# Side-chain requirements of a minibinder against glycine cleavage system H protein

The target was glycine cleavage system H protein, with the sequence: MQSRHPQPRNRRAARSSTIRQERRKSTQVSDTPSELKYTKTHEWARLDDGTVVVGISDYAQDALGDVVFVELPVVGDDVKEGEEVAVVESVKAASDIYSPISGSISQVNELLDEQPELLNSDPYGEGWIFTISPTDSDDYEELLDSNGYDEFCSSEEHEN

The starting design was a helical minibinder of 64 residues: ENKDERIIERLFELVEKIKDKEERKNVLKIIMRASFKYMKRGGRYGRKRGRYYLREARELYAEI

Predicted complex (target, then binder):
């Protein structure tokens, strides 16, 4: 069973001998909420009453390290699926944030101008980055679910 | 005179005097944020100078 009782999330192989021999190279276990959709570029998406909220996954924030600046998109801009729409700057590097679907930017999280660390501390909550009014809401259904995203991350062995 | 650039340079001088690793990291993050803001508002000159400061701050951060 995967416990839908939440805390804490199940770990793979935590019970065998010394451990964690099959753990990913990361020293942390990432969190992948089952109610969200994901992209292969590590954005999460949530459909809220016709509008899509977008942020970066726990896997992505961990790989980036401490975030120091977020370049937010402009409300009203039209974007295409896969188009760069924001930039996250960490102590290590810059990373582009891509739109998971086509549409127009409807809101941006202005808290990130002064608290970019919300991407690290609360990536699925207060660390949301922007929202999109989709051109075609059916595009949301084509995004990866949590199992597909976890499988993608395992097969690619994304490392910092 | 460019006050943003002067502030960044003073912060680099400060970080040279700080011994505590966590304090050094915090000041370097402040420099990085200031450098990004300078890059975005400063046109061609600001992009060049801000990128220089950012590179220097990241190098010092990596040494900690």
């Amino acid at each position: 069973m995967q416990s839908r009782h939440p805390q804490p999330r199940n770990r793979r192989a935590a019970r065998s001998s010394t451990i964690r021999q099959e753990r990913r190279k990361s020293t942390q276990v990432s969190d992948t909420p089952s109610e969200l959709k994901y992209t292969k570029t590590h954005e999460w998406a949530r459909l809220d009453d016709g509008t899509v909220v977008v942020g970066i996954s726990d896997y992505a924030q961990d790989a980036l390290g401490d975030v120091v600046f977020v370049e937010l998109p402009v409300v009203g801009d039209d974007v295409k699926e896969g188009e760069e729409v924001a930039v996250v700057e960490s102590v290590k590097a810059a990373s582009d944030i891509y739109s998971p679907i086509s549409g127009s930017i409807s809101q941006v999280n202005e808290l990130l101008d002064e608290q970019p660390e919300l991407l690290n501390s609360d990536p699925y909550g207060e660390g949301w980055i922007f929202t999109i009014s989709p051109t075609d809401s059916d595009d949301y259904e084509e995004l990866l679910d949590s199992n597909g995203y976890d499988e993608f991350c395992s097969s690619e062995e994304h490392e910092n | 005179e460019n006050k943003d650039e002067r502030i960044i340079e003073r912060l680099f001088e400060l970080v040279e005097k700080i011994k505590d690793k966590e304090e050094r990291k915090n000041v370097l993050k402040i420099i990085m944020r200031a450098s990004f803001k300078y890059m975005k508002r400063g046109g061609r000159y600001g992009r060049k100078r801000g990128r220089y400061y950012l590179r220097e701050a990241r190098e010092l951060y990596a040494e900690i």

The site on the target comprised the strand residues V68, F69, E71, E89, S90, A93 and A94, the loop residues D66, V91 and K92, and a stretch containing D113, E114 and P116. It thus combined hydrophobic side chains with several acidic ones. All structures and binding outcomes described here were predictions, with no experimental measurements behind them.

The starting binder met this site with its second and third helices. On helix 2, K29 formed a salt bridge with target D66 and, like M32, lay against target V68 and V91. Binder R33 hydrogen-bonded to the backbone of target V68 and D113, touched P116 and paired with E114. Further along, F36 covered target V68, F69 and E89, K37 paired with target E114, and K40 rested on target F69. On helix 3, R58 formed a salt bridge with target E89, hydrogen-bonded to the backbone of S90 and A93 and lay along K92, while Y61 leaned on target V91.

Each candidate was made from the best design available at that point, termed the parent sequence, and was compared with it. All mutations were in the binder.

(1) R33N+R58Y+Y61L was predicted to bind far worse than the starting design. No reliable placement on the target was found. Asparagine is much shorter than arginine, and neither it nor tyrosine is charged, so the likely cost was the loss of the salt bridges and backbone hydrogen bonds made by R33 and R58.

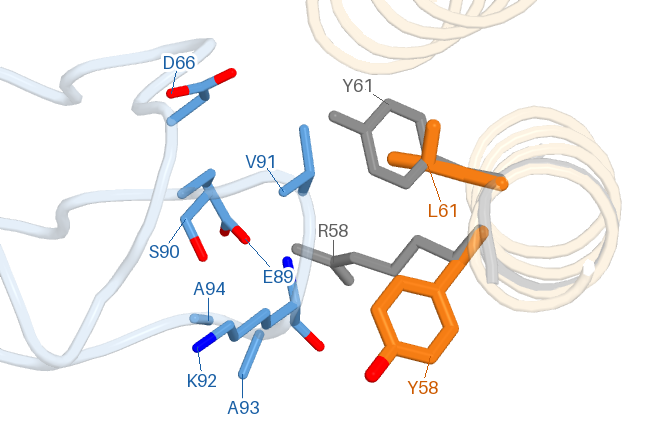
R58Y and Y61L overlaid on the parent pose near target E89, S90, V91 and A93, with old side chains in gray, new ones in orange and target residues in blue. Throughout, dashed lines are the polar contacts of just the one model drawn; the discussion ignores those that don't recur across predictions.

(2) R33E+F36N+R58V was far inferior by the score, and its binding mode was likewise unresolved. Besides removing the same arginines, it put a carboxylate where R33 had faced target E114 and a small polar amide where F36 had covered target V68 and F69. Any of these changes could have contributed.

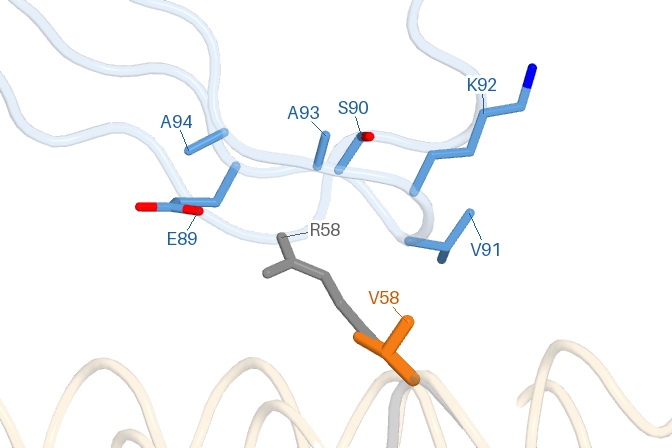
R58V superimposed on the parent pose, beside target residues E89 to A94.

(3) N2S+F36V was predicted to bind worse. Position 2, in a loop, made no lasting contact before or after. V36 still touched target F69 but did not reach V68 or E89, and the binder shifted. New salt bridges joined K40 to target D113 and R51 to target E89, and L54 also met E89. These gains apparently did not offset the losses, which included the K29 contact with target V68, the K37 bridge to target E114 and the R58 hydrogen bond to target A93.

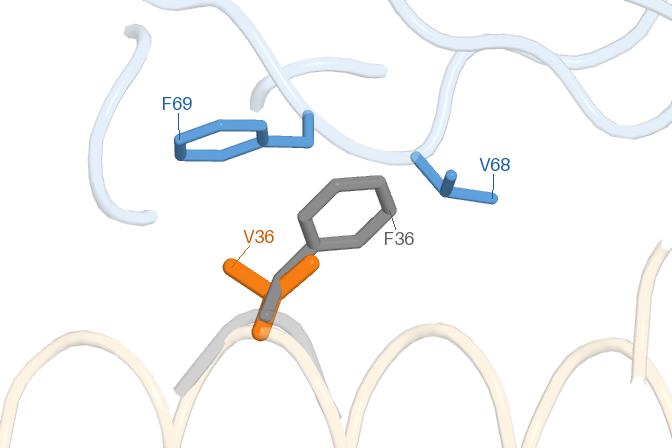
F36V beside target V68 and F69, with the parent overlaid on the new pose.

(4) R47E+K48R was predicted to be harmless, though it offered no advantage and was not retained. Neither of these helix 3 positions engaged the target steadily in either form. The pose moved, and K40 came into contact with target E71.

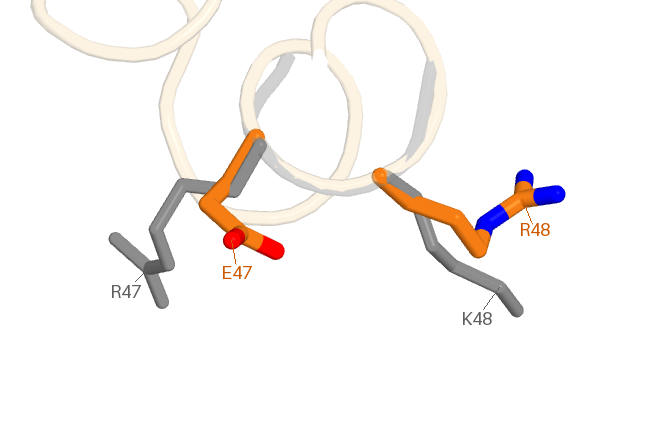
R47E and K48R with the parent overlaid on the new pose, where no target residue was near enough to draw.

(5) For K29V+K40Q+R58V, predicted binding was far worse, and no dependable complex emerged. Each mutation withdrew a positive charge from a face that met an acidic surface. Valine could reproduce neither the salt bridge from K29 to target D66 nor that from R58 to target E89, which plausibly explained much of the decline.

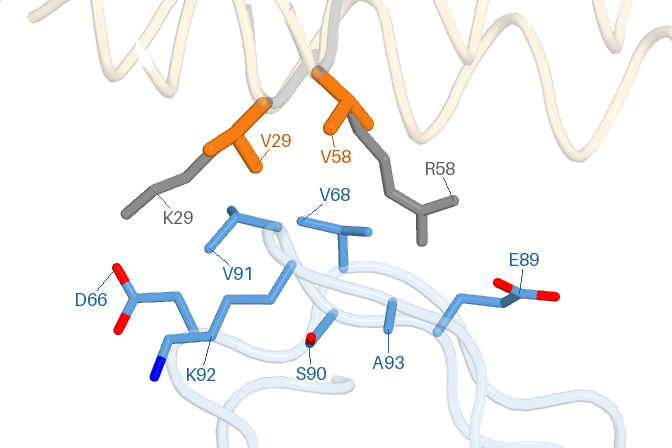
R58V and K29V placed on the parent pose, with target D66, V68, E89 and V91.

(6) The combination K29L+R33N+F36V was predicted to be very harmful. The binder could not be positioned with confidence even though R58 was intact. That arginine therefore seemed insufficient once helix 2 had lost its aromatic ring at position 36 and the charges at positions 29 and 33.

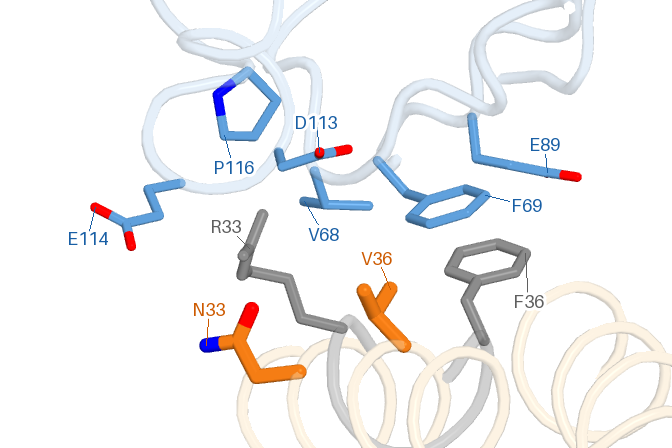
F36V and R33N with target V68, F69, E89, D113, E114 and P116.

(7) M32Q+F36I+Y61K was also far inferior by the score, with an uncertain pose. Here all the basic interface residues were preserved, but the side chains covering target V68, F69 and V91 became smaller or more polar. This suggested that charge pairing needed the support of hydrophobic packing.

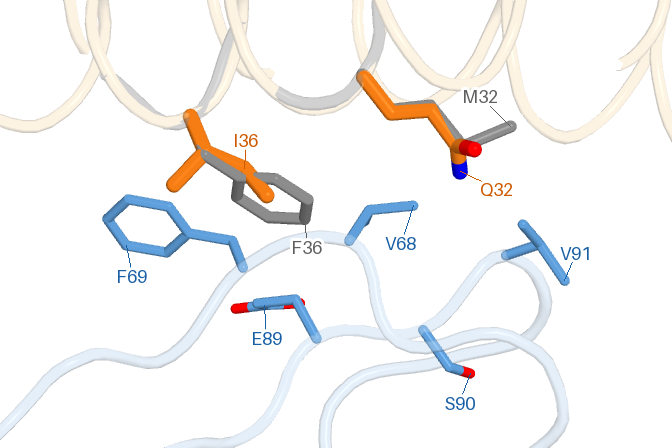
F36I and M32Q overlaid on the parent pose, near target V68, F69, E89 and V91.

(8) F36V+Y45R was predicted to bind far better and became the parent sequence. V36 kept contact with target F69 and E89 while giving up V68, and K37 lost its bridge to target E114. Position 45 had no steady contact as either residue, so these changes did not explain the gain. An extra positive charge may have suited the acidic target at a distance. Neither mutation was tested alone, however, and F36V had also been present in the inferior candidate 3.

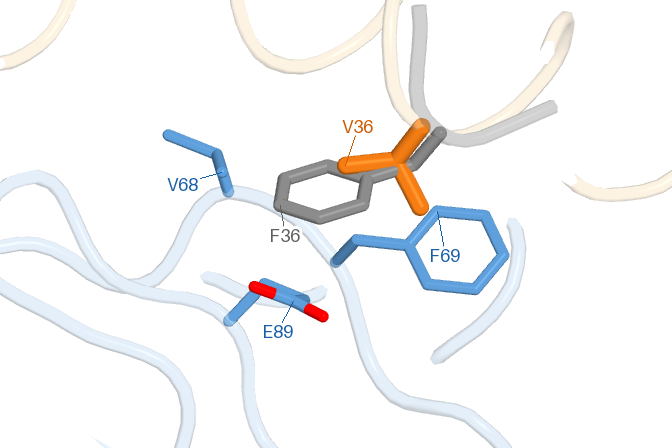
F36V with target V68, F69 and E89.

(9) Relative to the new parent sequence, K40Y+R58K+Y61R was predicted to bind far worse. In a shifted pose, Y40 touched target F69 and E71 but lacked the salt bridge that K40 made with E71 in this parent. K58 held target E89 and the S90 backbone, yet lost K92 and A93, probably because a lysine amine cannot span as many acceptors as a guanidinium group. R61 remained against target V91, and K37 regained its bridge to target E114.

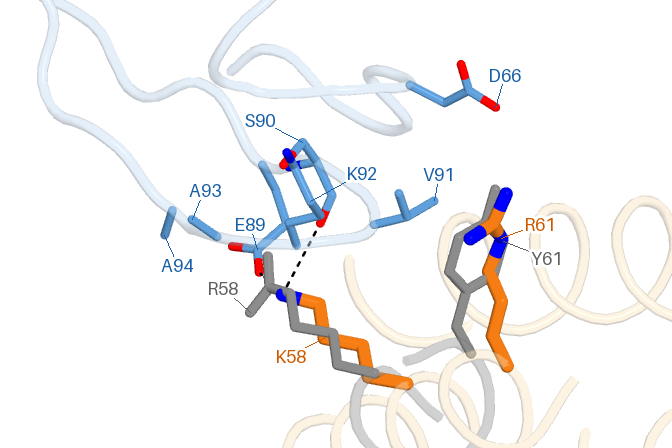
R58K and Y61R with target D66 and residues E89 to A94.

(10) K29H+R58E+Y61F was inferior by the score. The binder adopted a different pose, in which none of the mutated residues kept a stable contact. Repulsion between E58 and target E89 may have disfavored the original arrangement, and the relocation left open whether phenylalanine could serve at position 61.

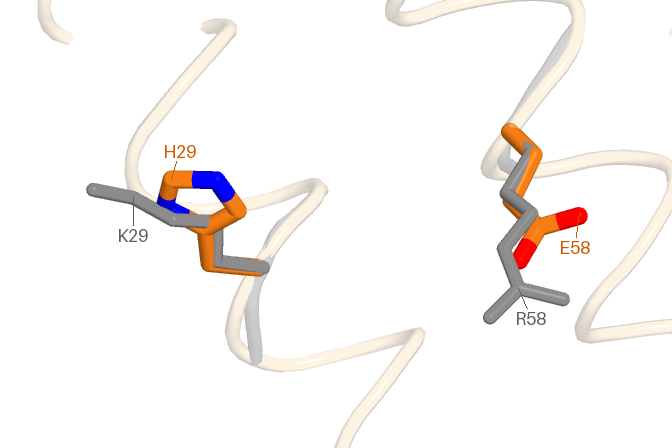
R58E and K29H with the parent superimposed on the new pose and no target residue within drawing range.

(11) R33S+R58A was predicted to be strongly harmful and yielded no trustworthy pose. Only the two arginines that bonded to the target backbone were changed, both to very short residues. This was the most direct evidence for their importance as a pair, although it did not separate their contributions.

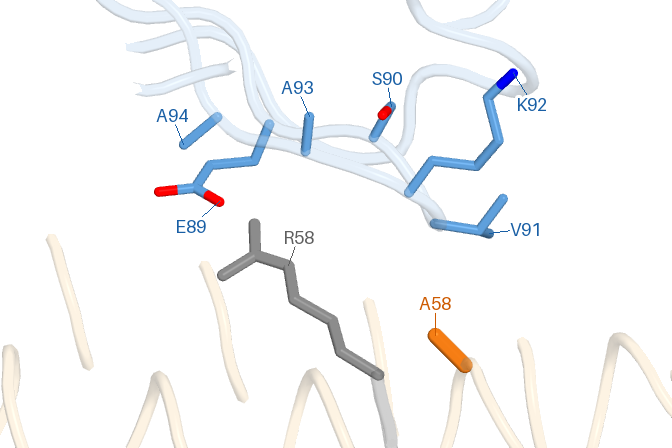
R58A beside target residues E89 to A94.

(12) With V36M+L54F, the binder was predicted to bind far worse. M36 met target F69 and E89 as valine had, while F54 only grazed target V68 and E89. Elsewhere, R33 lost its hydrogen bond to target D113, and R58 lost its bond to target S90 and its contact with K92, although K37 again paired with target E114. The added bulk may have disturbed the seating of both arginines.

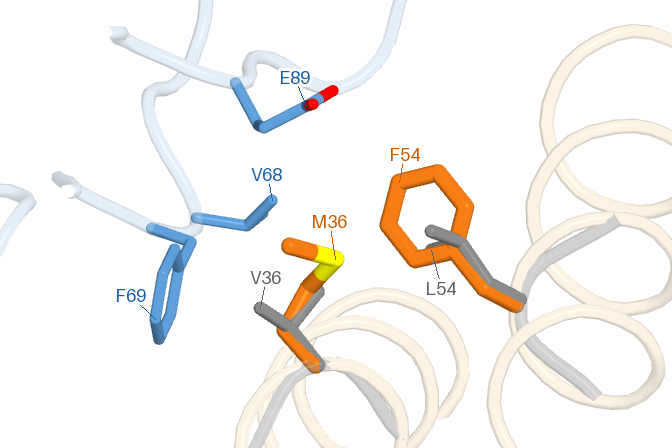
V36M and L54F near target V68, F69 and E89, with the parent overlaid on the new pose.

(13) V36Y+Y61I was far inferior by the score. Y36 still lay against target F69 and E89, and I61 against target V91, so the contacts offered no clear cause. The new side chains may have fitted the same partners less closely.

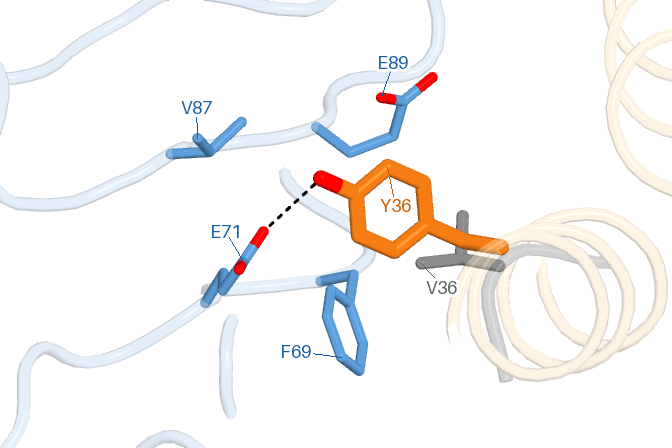
V36Y with target F69, E71, V87 and E89.

(14) V36I+R51M+R58M was predicted to bind far worse. The binder moved to another pose, where none of these positions touched the target consistently. R51 had made no steady contact in the parent either, so R58M was the likeliest cause: methionine is long and flexible, but cannot supply the charge or hydrogen-bond donors of arginine.

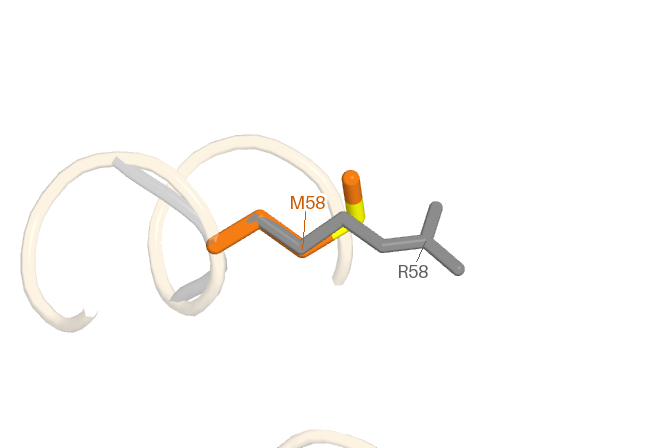
R58M with the parent placed on the new pose, too far from any target residue for one to be drawn.

(15) M32L+V36Y+L54K was predicted to be very harmful despite several new interactions. Y36 reached target V87 and hydrogen-bonded to E71, K54 formed a salt bridge with target E89, and R33 touched target F69. L32, however, kept only target V91 and lost V68. Poorer coverage of V68, or competition between K54 and R58 for E89, might have outweighed the additions.

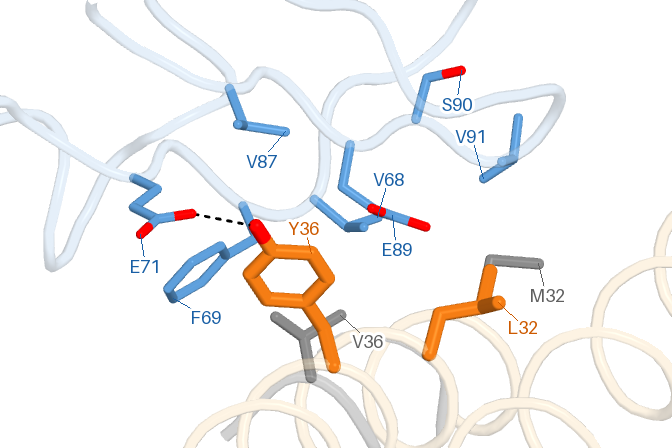
V36Y and M32L with target V68, F69, E71, V87, E89 and V91.

(16) K3E+Y61M was far inferior by the score. Position 3, on helix 1, made no persistent contact, and M61 touched target V91 just as tyrosine had. The rigid aromatic ring may have covered V91 better, although a longer-range effect of the charge reversal could not be excluded.

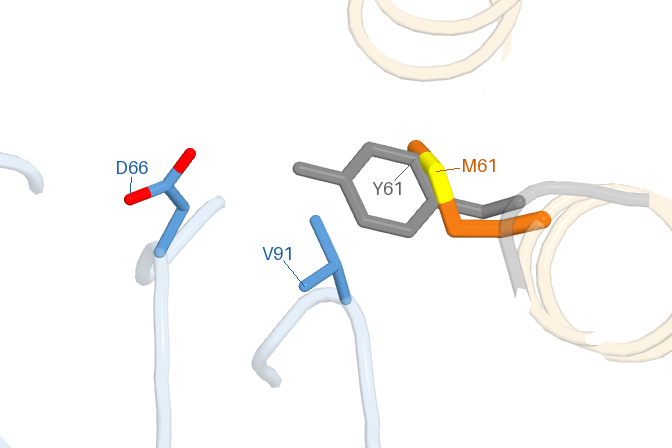
Y61M with target D66 and V91.

(17) K17R+K37L+R47E was predicted to be helpful and was adopted as the parent sequence. Only position 37 contacted the target steadily, resting on F69 both before and after. Because K37 had already lost its bridge to target E114, leucine plausibly gave the aromatic ring a more hydrophobic partner at little cost. R47E had appeared in the neutral candidate 4, but none of the three mutations was isolated.

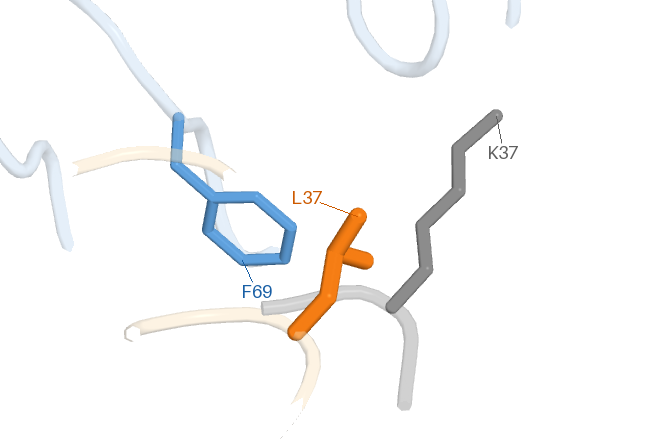
K37L beside target F69.

(18) Against this parent sequence, R33Y+E56Q+Y61V was predicted to bind far worse. Y33 touched target V68 without the backbone hydrogen bonds of arginine, V61 scarcely reached target V91, and position 56 stayed out of contact. The pose shifted, bringing V36 to target V68, M39 to target F69 and K40 to the target D113 backbone. Meanwhile K29 and M32 left target V68 and V36 left target E89, consistent with a role for R33 in holding helix 2 in register.

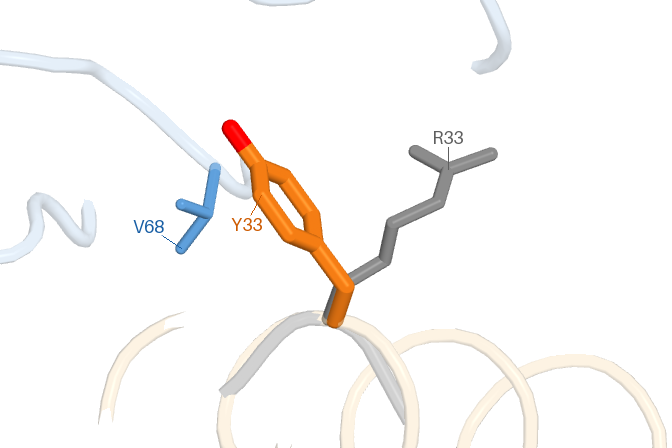
R33Y near target V68, with the parent overlaid on the new pose.

(19) R33L+R58Y+E59R was far inferior by the score, and no credible pose was obtained. Both backbone-binding arginines were again removed. A new arginine at position 59 did not compensate, presumably because adjacent residues of a helix point in different directions.

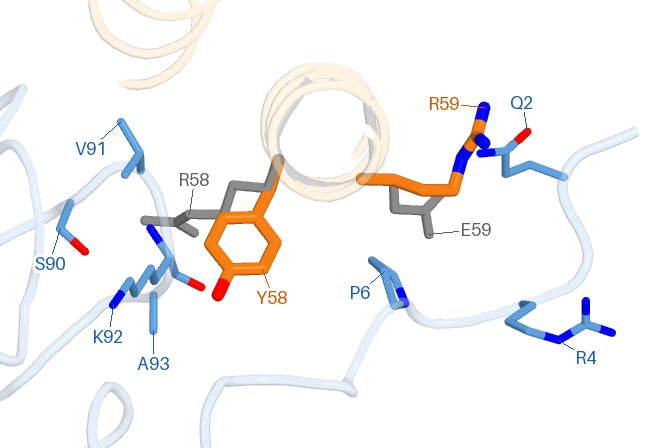
R58Y and E59R superimposed on the parent pose, near target Q2, R4, P6 and residues S90 to A93.

The best design was candidate 17, which carried K17R+F36V+K37L+Y45R+R47E relative to the starting design. It was predicted to bind far better than that design, through a confidently modelled interface.

Its sequence was: ENKDERIIERLFELVERIKDKEERKNVLKIIMRASVLYMKRGGRRGEKRGRYYLREARELYAEI

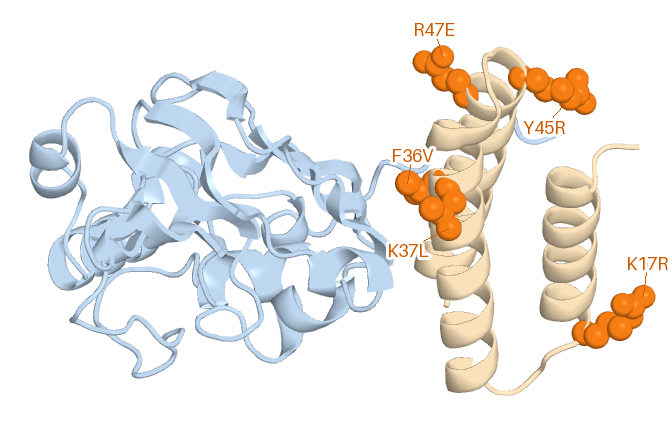
The whole final complex, with the target in pale blue, the binder in pale orange and the side chains that differ from the start as orange spheres.

Overall, the predictions favored long basic side chains around a hydrophobic contact. Arginine was preferred at binder position 58, where it paired with target E89 and bonded to the backbone of S90 and A93, and at position 33, where it bonded to the backbone of target V68 and D113. Lysines at positions 29 and 40 matched target D66 and E71. For packing, the favored arrangement placed M32 over target V68 and V91, the aromatic Y61 against V91, and the aliphatic V36 and L37 against target F69.

The predictions disfavored shortening or neutralizing the arginines, placing acids opposite target carboxylates, making the packing residues polar, and replacing Y61 with a non-aromatic residue. Once valine occupied position 36, every candidate that enlarged it fared far worse, even when contacts were added. Since mutations always came in groups, these preferences were better supported for the interface as a whole than for any single position.